The target is GrpE from an Actinomycetota bacterium, a protein whose family helps the chaperone DnaK exchange its nucleotide. The binder is a nanobody, a single antibody domain that makes contact mainly through three loops, CDR1, CDR2 and CDR3. Both chains are numbered sequentially from their first residue, so binder numbers don't follow an antibody scheme.

Target sequence: MSEASDHDVDDAGDQARSAPSGDWDPEAFADSGMSESTVDEDLARERDEMRALAQRVQADFENYKKRVQRDQAEASDRGASLLVEQLLPVLDNFDLALLNLDDADDKVRKGVELVYADFVAVLERAGLERIPTDGQPFDPEVHEAVLHEPGDGDPTVVETMRSGYRLKGRVLRPAMVKVSG

Starting binder sequence: QVQLQESGGGLVQAGGSLRLSCAASGRTFIIESMGWFRQAPGKEREFVAAITWSGRSKYDADSVKGRFAISRDNAKNTVYLQMNSLKPEDTAVYYCAASTFPRYSITEALYKYWGQGTQVTVSS

The two are predicted to dock like this:
């Protein structure tokens, strides 16, 4: 009967079992075909192999732990960044509200400005920074010129059309500006 | 960090004029607007005038409208307050303030940097 159709290769394991008690099983030892010196060499090699495996598993686990810790920190930072990015329209609406309050009573305007100041302070503690615009030299890395007027000299930002922001040094979006120059 | 230094205060008779100056130094590139506030003895500090760094937007408090004019000289990193038709009620310590907010602001909370103040005394 052919065994070819069931070609499971069993890593039948360790023939290691040497029991030097009075109930020693000579058939187990004799069937292995090994002398005592050969058994000792096989056991030593198996111990060395198991030690190397254990060391490799430990190293892999330590590397995995480091990667997981790094991934968790990065995920937390991405979560905060996404929330701050979703809040940028709220900042834009404050800018519009304050623009529409230029001719309002000072008490009303001051009330809105106080709420805005508190909101910005919270976001700044999370690492948000507004990109400087008014009166600044034009910088294409952080400014997007959407309007241009003729002027003398180097390009200068003369109006902010939409504020730009950085979060922890990374530009979330450029400021949209009017440039003279 | 930004440093502000006021100058130009002093004693003047009612109806007279003074021009205050505020020189900004340090990291001035972060300044988006500047303003003047004043504090009379026994009173809370109040808004006087503000201007954006570009000079395109400015605002004067009702109490000084038509008498005071805020202006700027970006080459010198300096903001001025021209005070005309001075009254005894204008007697106060005048403070220069700077903000990173790109619009003018009438609220102290939006001004992060402050000068030490300069005394203006208007005698009758």

The site on the target combines a helical face, running from about Leu98 to Glu124, with strand and loop residues from Arg130 to Gln136 and around Val158. It mixes greasy patches (Leu98, Tyr116, Ala117) with charges of both signs (Asp102, Arg109, Glu113, Arg130, Asp134). In the starting design, CDR3 lies along the helices, while CDR1 and CDR2 mostly reach the loop at 132 to 136. The structures are models, and every effect on binding reported here is a computed score of the interface, not a laboratory result. Each trial changes the current lead, and a change is carried forward only if it is predicted to do better.

Good or bad for binding: Ser105→Phe? Good, by the prediction. Ser105, in CDR3, gives the starting design a hydrogen bond to the target's Glu113. Phe105 gives that up and packs against Glu113 and Tyr116 instead. The likely reason is that an aromatic ring suits Tyr116 better than a small polar side chain does. The gain comes even though Trp53 and Ser54 of the binder lose hydrogen bonds to Asp134. Phe105 joins the current lead.

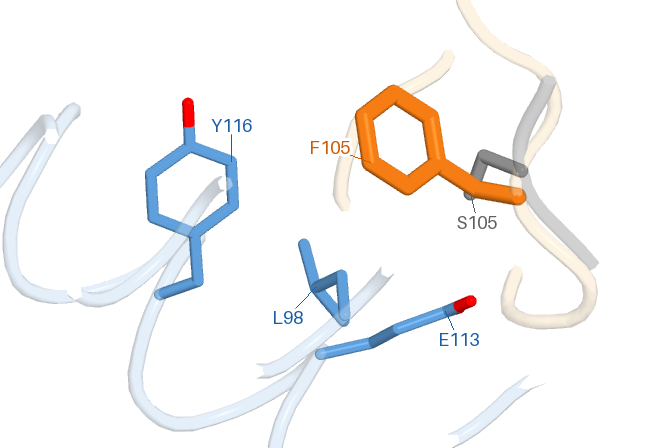
Close-up of the binder's Ser105→Phe with target residues Leu98, Glu113 and Tyr116; the old side chain is gray, the new one orange and the target blue. Here and below, any dashes link polar atoms that lie close in one sampled model; the text goes by what most predictions agree on, which may be fewer bonds.

Tell me plainly whether Ala109→Leu helps or harms the binder's predicted binding. Neither, really. Ala109 sits in CDR3 and makes only marginal contact with the target's Leu114 and Ala117. Leu109 packs properly against Leu114, but the side chain of the binder's Thr107 loses its hydrogen bond to Glu113. Perhaps the greasy contact gained and the polar one lost roughly cancel. The lead keeps Ala109.

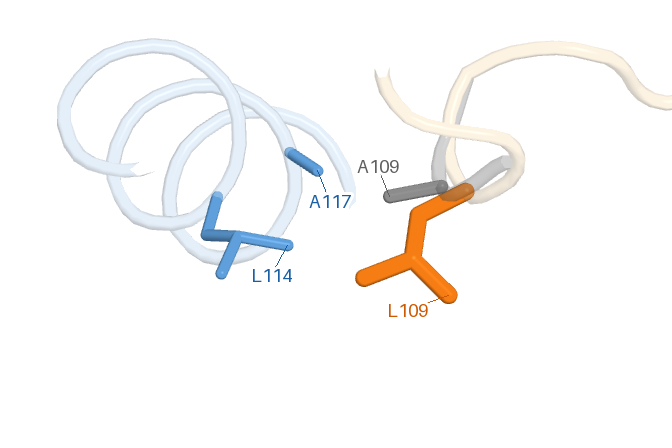
Close-up of the binder's Ala109→Leu with target residues Leu114 and Ala117.

What does Ile106→Val do to the binder's affinity for the target? Nothing meaningful; the predicted affinity holds steady. Ile106, in CDR3, packs against the target's Asp106, Arg109 and Lys110, and its backbone hydrogen-bonds to Glu113. Val106 keeps the backbone bond, but the packing is no longer recorded, and Tyr104 of the binder loses a hydrogen bond to Arg109. Val is still branched and nonpolar, which may be why so little changes. Ile106 stays.

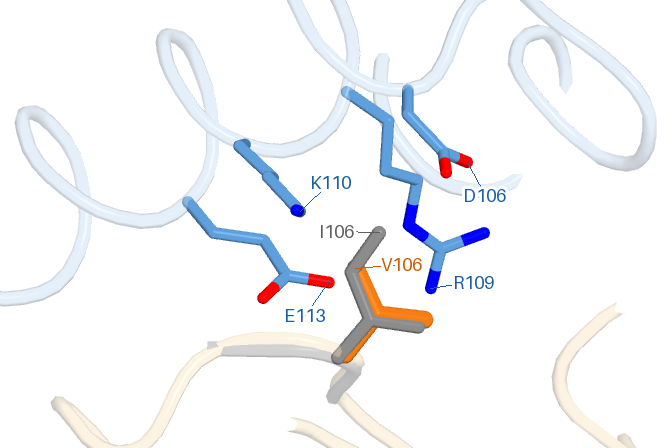
Close-up of the binder's Ile106→Val with target residues Asp106, Arg109, Lys110 and Glu113.

If Phe101→Asp were made, would binding to the target suffer? No, it is predicted to hold steady. In the lead, Phe101 of CDR3 packs against the target's Tyr116, Val120 and Arg130. Asp101 trades that for a salt bridge with Arg130 and a hydrogen bond to Tyr116, though it also sits near the like charge of Asp95. The new polar contacts plausibly make up for the lost greasy ones. With no gain predicted, Phe101 stays.

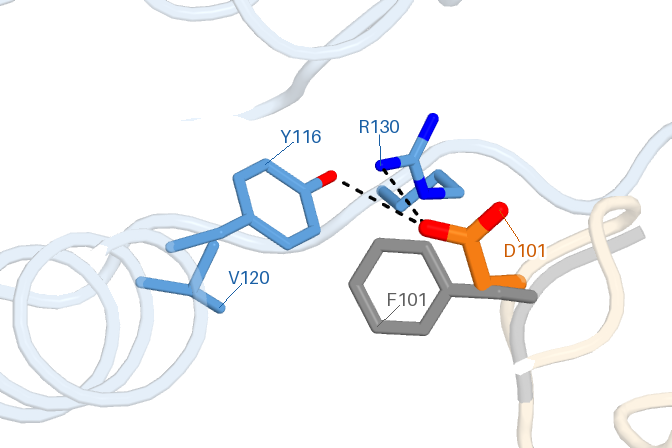
Close-up of the binder's Phe101→Asp with target residues Tyr116, Val120 and Arg130.

Good or bad for binding: Phe101→Leu? Bad, the model predicts. At the same CDR3 position, Leu101 still packs against Tyr116 but loses Val120 and Arg130. Elsewhere in the binder, the backbone of Thr100 drops its hydrogen bond to Arg130. Leu has neither the ring of Phe nor the charge of Asp, so it probably has less to offer Arg130 than either. The lead is unchanged.

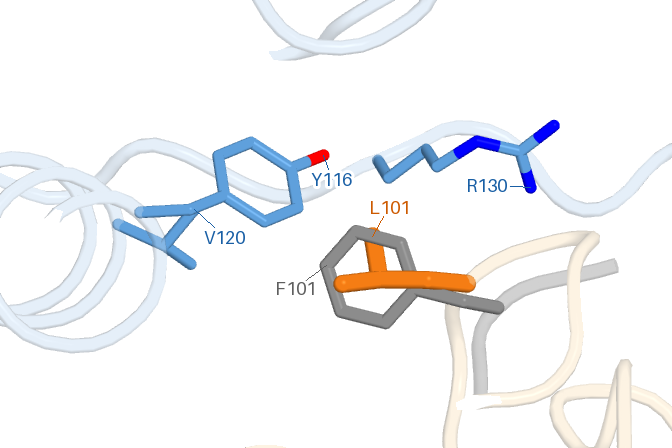
Close-up of the binder's Phe101→Leu with target residues Tyr116, Val120 and Arg130.

Tell me plainly whether Ile106→Gly helps or harms the binder's binding. It harms it, according to the prediction. Gly106 keeps the backbone hydrogen bond to Glu113 but has no side chain to pack against Asp106, Arg109 or Lys110. Trp53 and Ser54 of the binder regain hydrogen bonds to Asp134, and that isn't enough. Since Val is tolerated here, the position seems to need some nonpolar bulk, which Gly lacks. Ile106 remains.

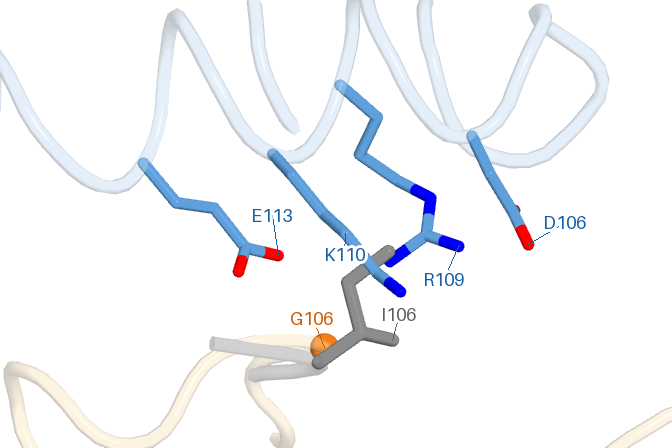
Close-up of the binder's Ile106→Gly with target residues Asp106, Arg109, Lys110 and Glu113.

What does Lys112→Arg do to the binder's affinity for the target? Nothing meaningful is expected. Lys112, near the end of CDR3, forms a salt bridge with the target's Glu124, and Arg112 forms the same one. Both side chains are long and positively charged, so either can presumably do the job. The lead keeps Lys112.

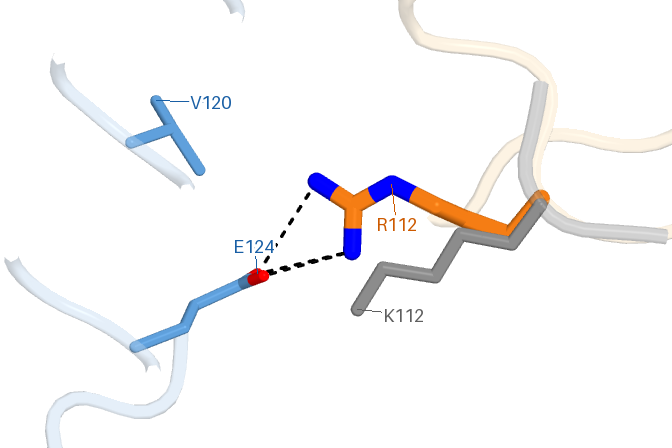
Close-up of the binder's Lys112→Arg with target residues Val120 and Glu124.

If Leu110→Val were made, would binding to the target suffer? Yes, binding is predicted to suffer. Leu110, in CDR3, packs against Tyr116 and Ala117 on the target's helical face. Val110 touches Glu113 instead and loses both of those neighbors. Val is nonpolar too, but smaller, and probably fills this greasy spot less well. Leu110 stays in the lead.

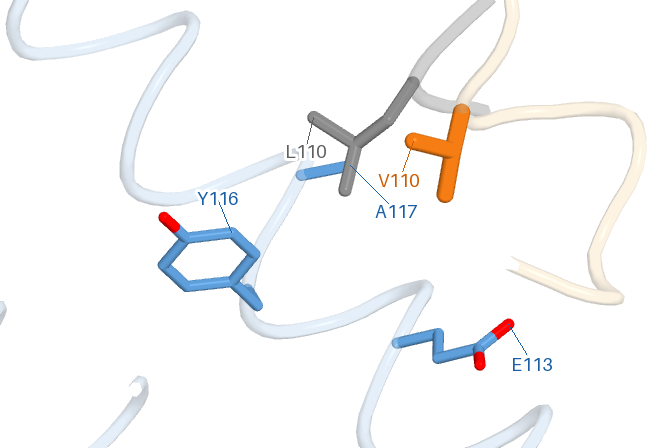
Close-up of the binder's Leu110→Val with target residues Glu113, Tyr116 and Ala117.

Good or bad for binding: Phe105→Lys? Neither good nor bad, as far as the model can tell. Lys105 packs against Glu113 and Tyr116, just as the lead's Phe105 does. Around it, Ser54 and Arg56 of the binder gain polar contacts with Asp134 and Glu149, while Phe101 loses its packing on Arg130. Lys has no ring, but its positive charge suits a place beside the negative Glu113, which may compensate. Phe105 is kept.

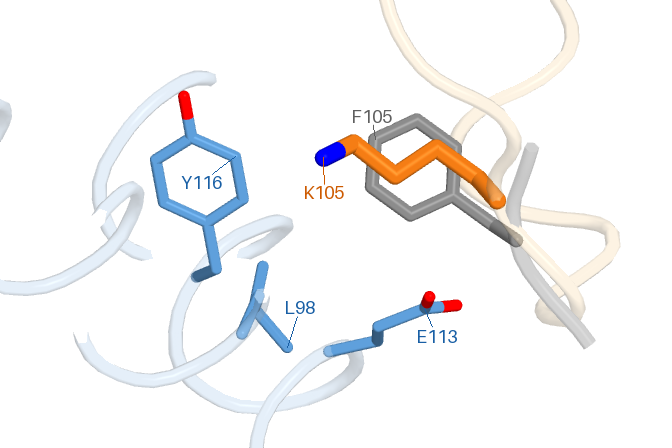
Close-up of the binder's Phe105→Lys with target residues Leu98, Glu113 and Tyr116.

Tell me plainly whether Phe105→Leu helps or harms the binder's binding. It harms it, and the predicted loss is large. Leu105 still packs against Glu113 but no longer against Tyr116, and the binder's Leu110 loses Tyr116 as well. New hydrogen bonds from Ser54 to Asp134 and from Arg103 to the backbone of Leu98 don't rescue it. Leu brings neither an aromatic ring for Tyr116 nor a charge for Glu113, a plausible reason for the drop. Phe105 stays.

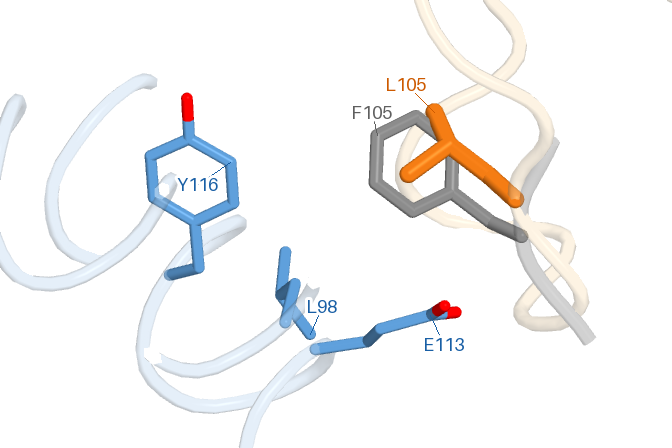
Close-up of the binder's Phe105→Leu with target residues Leu98, Glu113 and Tyr116.

What does Phe105→Trp do to the binder's affinity for the target? It lowers it, by a wide margin in the prediction. Yet Trp105 keeps the packing on Glu113 and Tyr116 and adds Leu98, and Ser54 of the binder regains hydrogen bonds to Asp134. The contacts therefore don't explain the result. Trp is larger than Phe, and it may simply fit less comfortably, but that is a guess. The lead still carries Phe105.

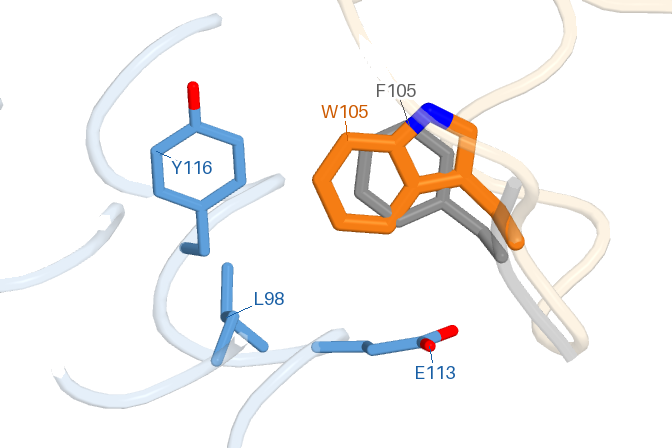
Close-up of the binder's Phe105→Trp with target residues Leu98, Glu113 and Tyr116.

If Pro102→Arg were made, would binding to the target suffer? Yes, and badly, by the prediction. Pro102, in CDR3, packs against the target's Arg130. Arg102 packs against Thr160 instead, and the binder's Glu32 loses its salt bridge with Arg130. Putting a positive side chain in a place that borders the positive Arg130 is probably unfavorable. Pro102 remains.

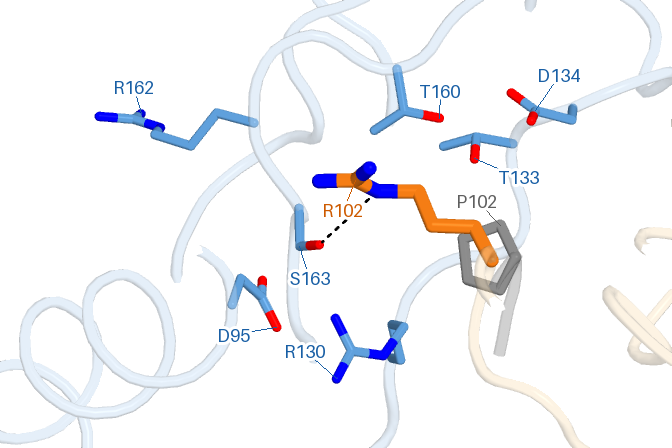
Close-up of the binder's Pro102→Arg with target residues Asp95, Arg130, Thr133, Asp134, Thr160, Arg162 and Ser163.

Good or bad for binding: Thr100→Asp? Good, the model predicts. Thr100, in CDR3, contacts the target only through a backbone hydrogen bond to Arg130, and Asp100 keeps that bond. The one new contact is elsewhere, where Trp53 of the binder now packs against Val158. The contacts explain little, although a negative charge in the neighborhood of Arg130 is plausibly welcome. Asp100 joins Phe105 in the current lead.

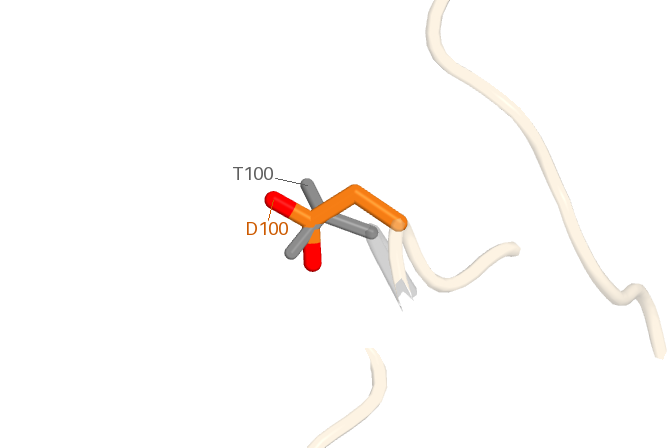
Close-up of the binder's Thr100→Asp, with no target residue near enough to be drawn.

Tell me plainly whether Leu110→Arg helps or harms the binder's binding. The prediction is that it harms it. Arg110 keeps Ala117, adds Val120 and forms a salt bridge with Glu124, but it loses the packing on Tyr116. Lys112 of the binder already pairs with Glu124 in the lead, so a second positive charge may add little there, while a greasy contact is given up. Leu110 stays.

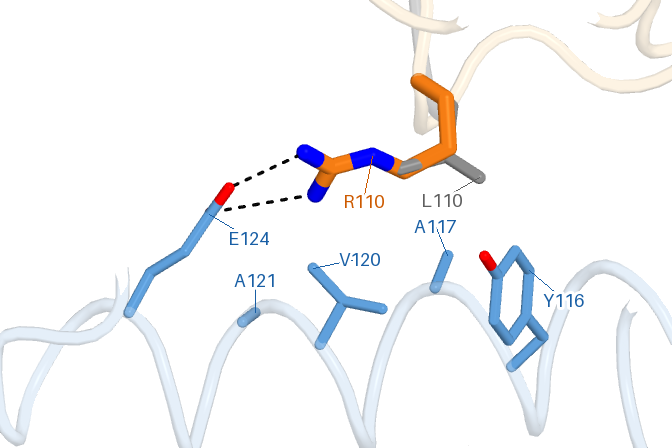
Close-up of the binder's Leu110→Arg with target residues Tyr116, Ala117, Val120, Ala121 and Glu124.

What does Glu32→Asn do to the binder's affinity for the target? It raises it, the model predicts. Glu32, in CDR1, has a salt bridge with Arg130 and hydrogen bonds around Thr133 and Asp134, but its negative charge also sits close to that of Asp134. Asn32 gives up the salt bridge, yet still hydrogen-bonds to Asp134 and packs against it. Meanwhile, the binder's Asp100 takes up a salt bridge with Arg130. Removing the clash of like charges, with Arg130 still paired, would fit the gain. Asn32 enters the lead alongside Phe105 and Asp100.

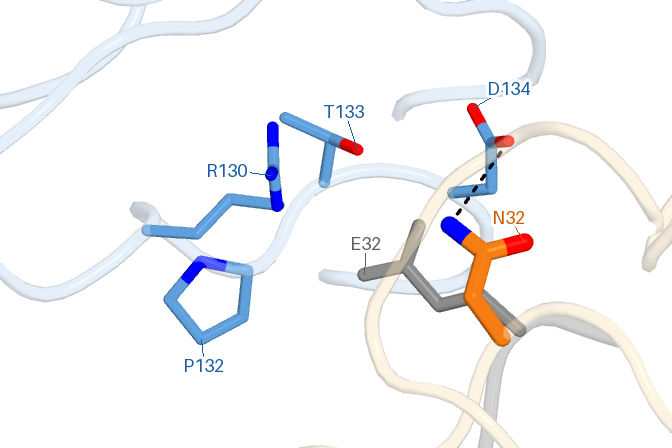
Close-up of the binder's Glu32→Asn with target residues Arg130, Pro132, Thr133 and Asp134.

If Phe105→Trp were made in this new lead, would binding to the target suffer? Yes, it is again predicted to suffer. Phe105 now packs against Leu98, Glu113 and Tyr116, and Trp105 touches the same three. The recorded losses are nearby in the binder: Tyr59 leaves Arg109, and Leu110 leaves Val120. The larger ring may disturb its surroundings, though the contacts don't prove it. Phe105 holds its place.

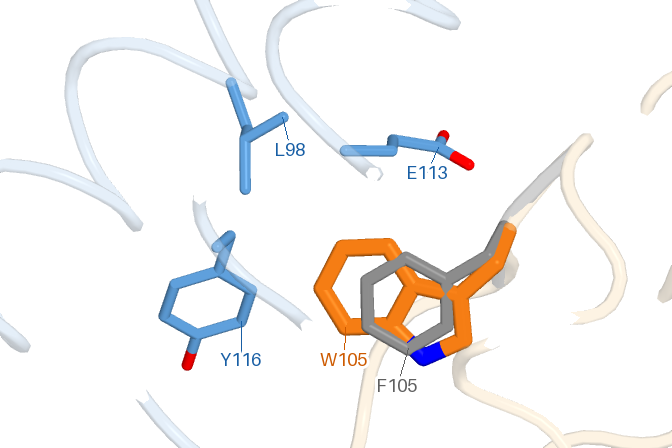
Close-up of the binder's Phe105→Trp, made in the later lead, with target residues Leu98, Glu113 and Tyr116.

Good or bad for binding: Trp53→Val? Bad, by the prediction. Trp53, in CDR2, packs against Asp134, Gly135 and Val158. Val53 reaches only Asp134, and the binder's Asn32 loses both its hydrogen bond to Asp134 and its packing there. A small side chain probably can't cover the area that the large Trp ring does. Trp53 stays.

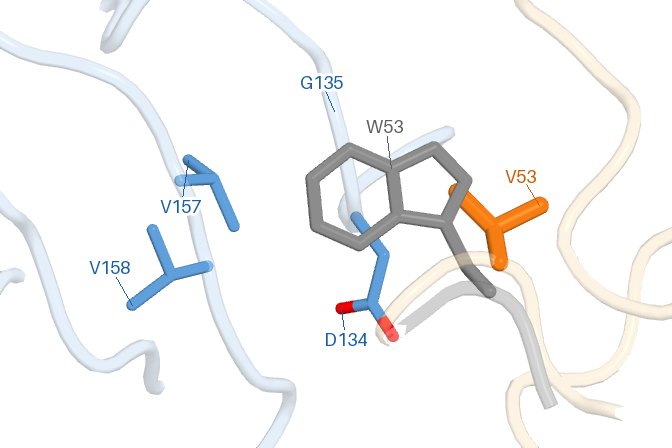
Close-up of the binder's Trp53→Val with target residues Asp134, Gly135, Val157 and Val158.

Tell me plainly whether Phe29→Leu helps or harms the binder's binding. It is predicted to harm it. Phe29, in CDR1, packs against Pro132, and its backbone hydrogen-bonds to Gln136. Leu29 keeps the backbone bond but loses Pro132, and the binder's Asp100 loses its salt bridge with Arg130. Leu is nonpolar too, so the missing ring is the likelier problem. Phe29 remains.

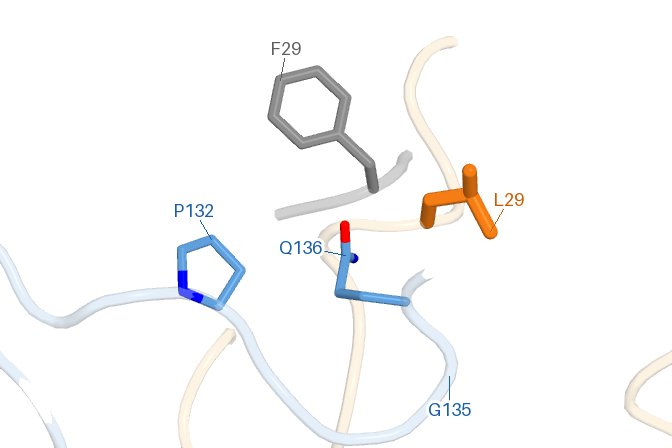
Close-up of the binder's Phe29→Leu with target residues Pro132, Gly135 and Gln136.

The best design is therefore the lead reached with Glu32→Asn, which carries Ser105→Phe + Thr100→Asp + Glu32→Asn. It is predicted to bind far better than the starting design, and its modelled interface is confident.

Final binder sequence: QVQLQESGGGLVQAGGSLRLSCAASGRTFIINSMGWFRQAPGKEREFVAAITWSGRSKYDADSVKGRFAISRDNAKNTVYLQMNSLKPEDTAVYYCAASDFPRYFITEALYKYWGQGTQVTVSS

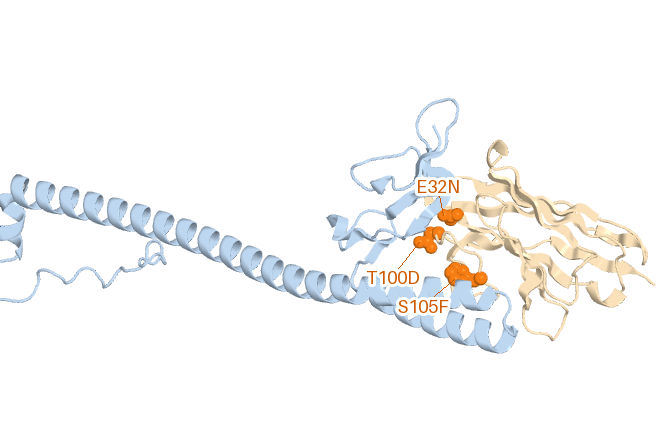
The whole final complex, with the target pale blue, the binder pale orange and the side chains that differ from the start shown as orange spheres.

What, then, does this target want from a binder? The predictions favor a CDR3 that lays nonpolar side chains along the helical face. Position 105 does best with Phe, beside Leu98, Glu113 and Tyr116; Lys holds level there, while Leu and Trp both lose, so neither greasiness nor size alone is enough. Position 110 favors Leu against Tyr116 and Ala117, over both a smaller side chain and a charged one. Position 106 needs some nonpolar bulk, with Ile and Val about equal and Gly too little.

Around Arg130, the predictions favor negative or aromatic partners. Asp100 helps, Phe and Asp are about equal at position 101, and Arg at position 102 is costly. Near Asp134, a neutral polar Asn32 is preferred to Glu, perhaps because it avoids a like charge. That gain is seen only with Asp100 already in place to pair with Arg130, so it may depend on it. At the edge of the site, a positive charge at position 112 meets Glu124, and Lys or Arg serves equally well.

Large aromatic side chains also matter outside CDR3: Trp53 over Gly135 and Val158, and Phe29 against Pro132, are each predicted to beat the one smaller residue tried. What to avoid is trimming these rings, adding positive charge beside Arg130, or giving up contact with Tyr116 for one more salt bridge to Glu124.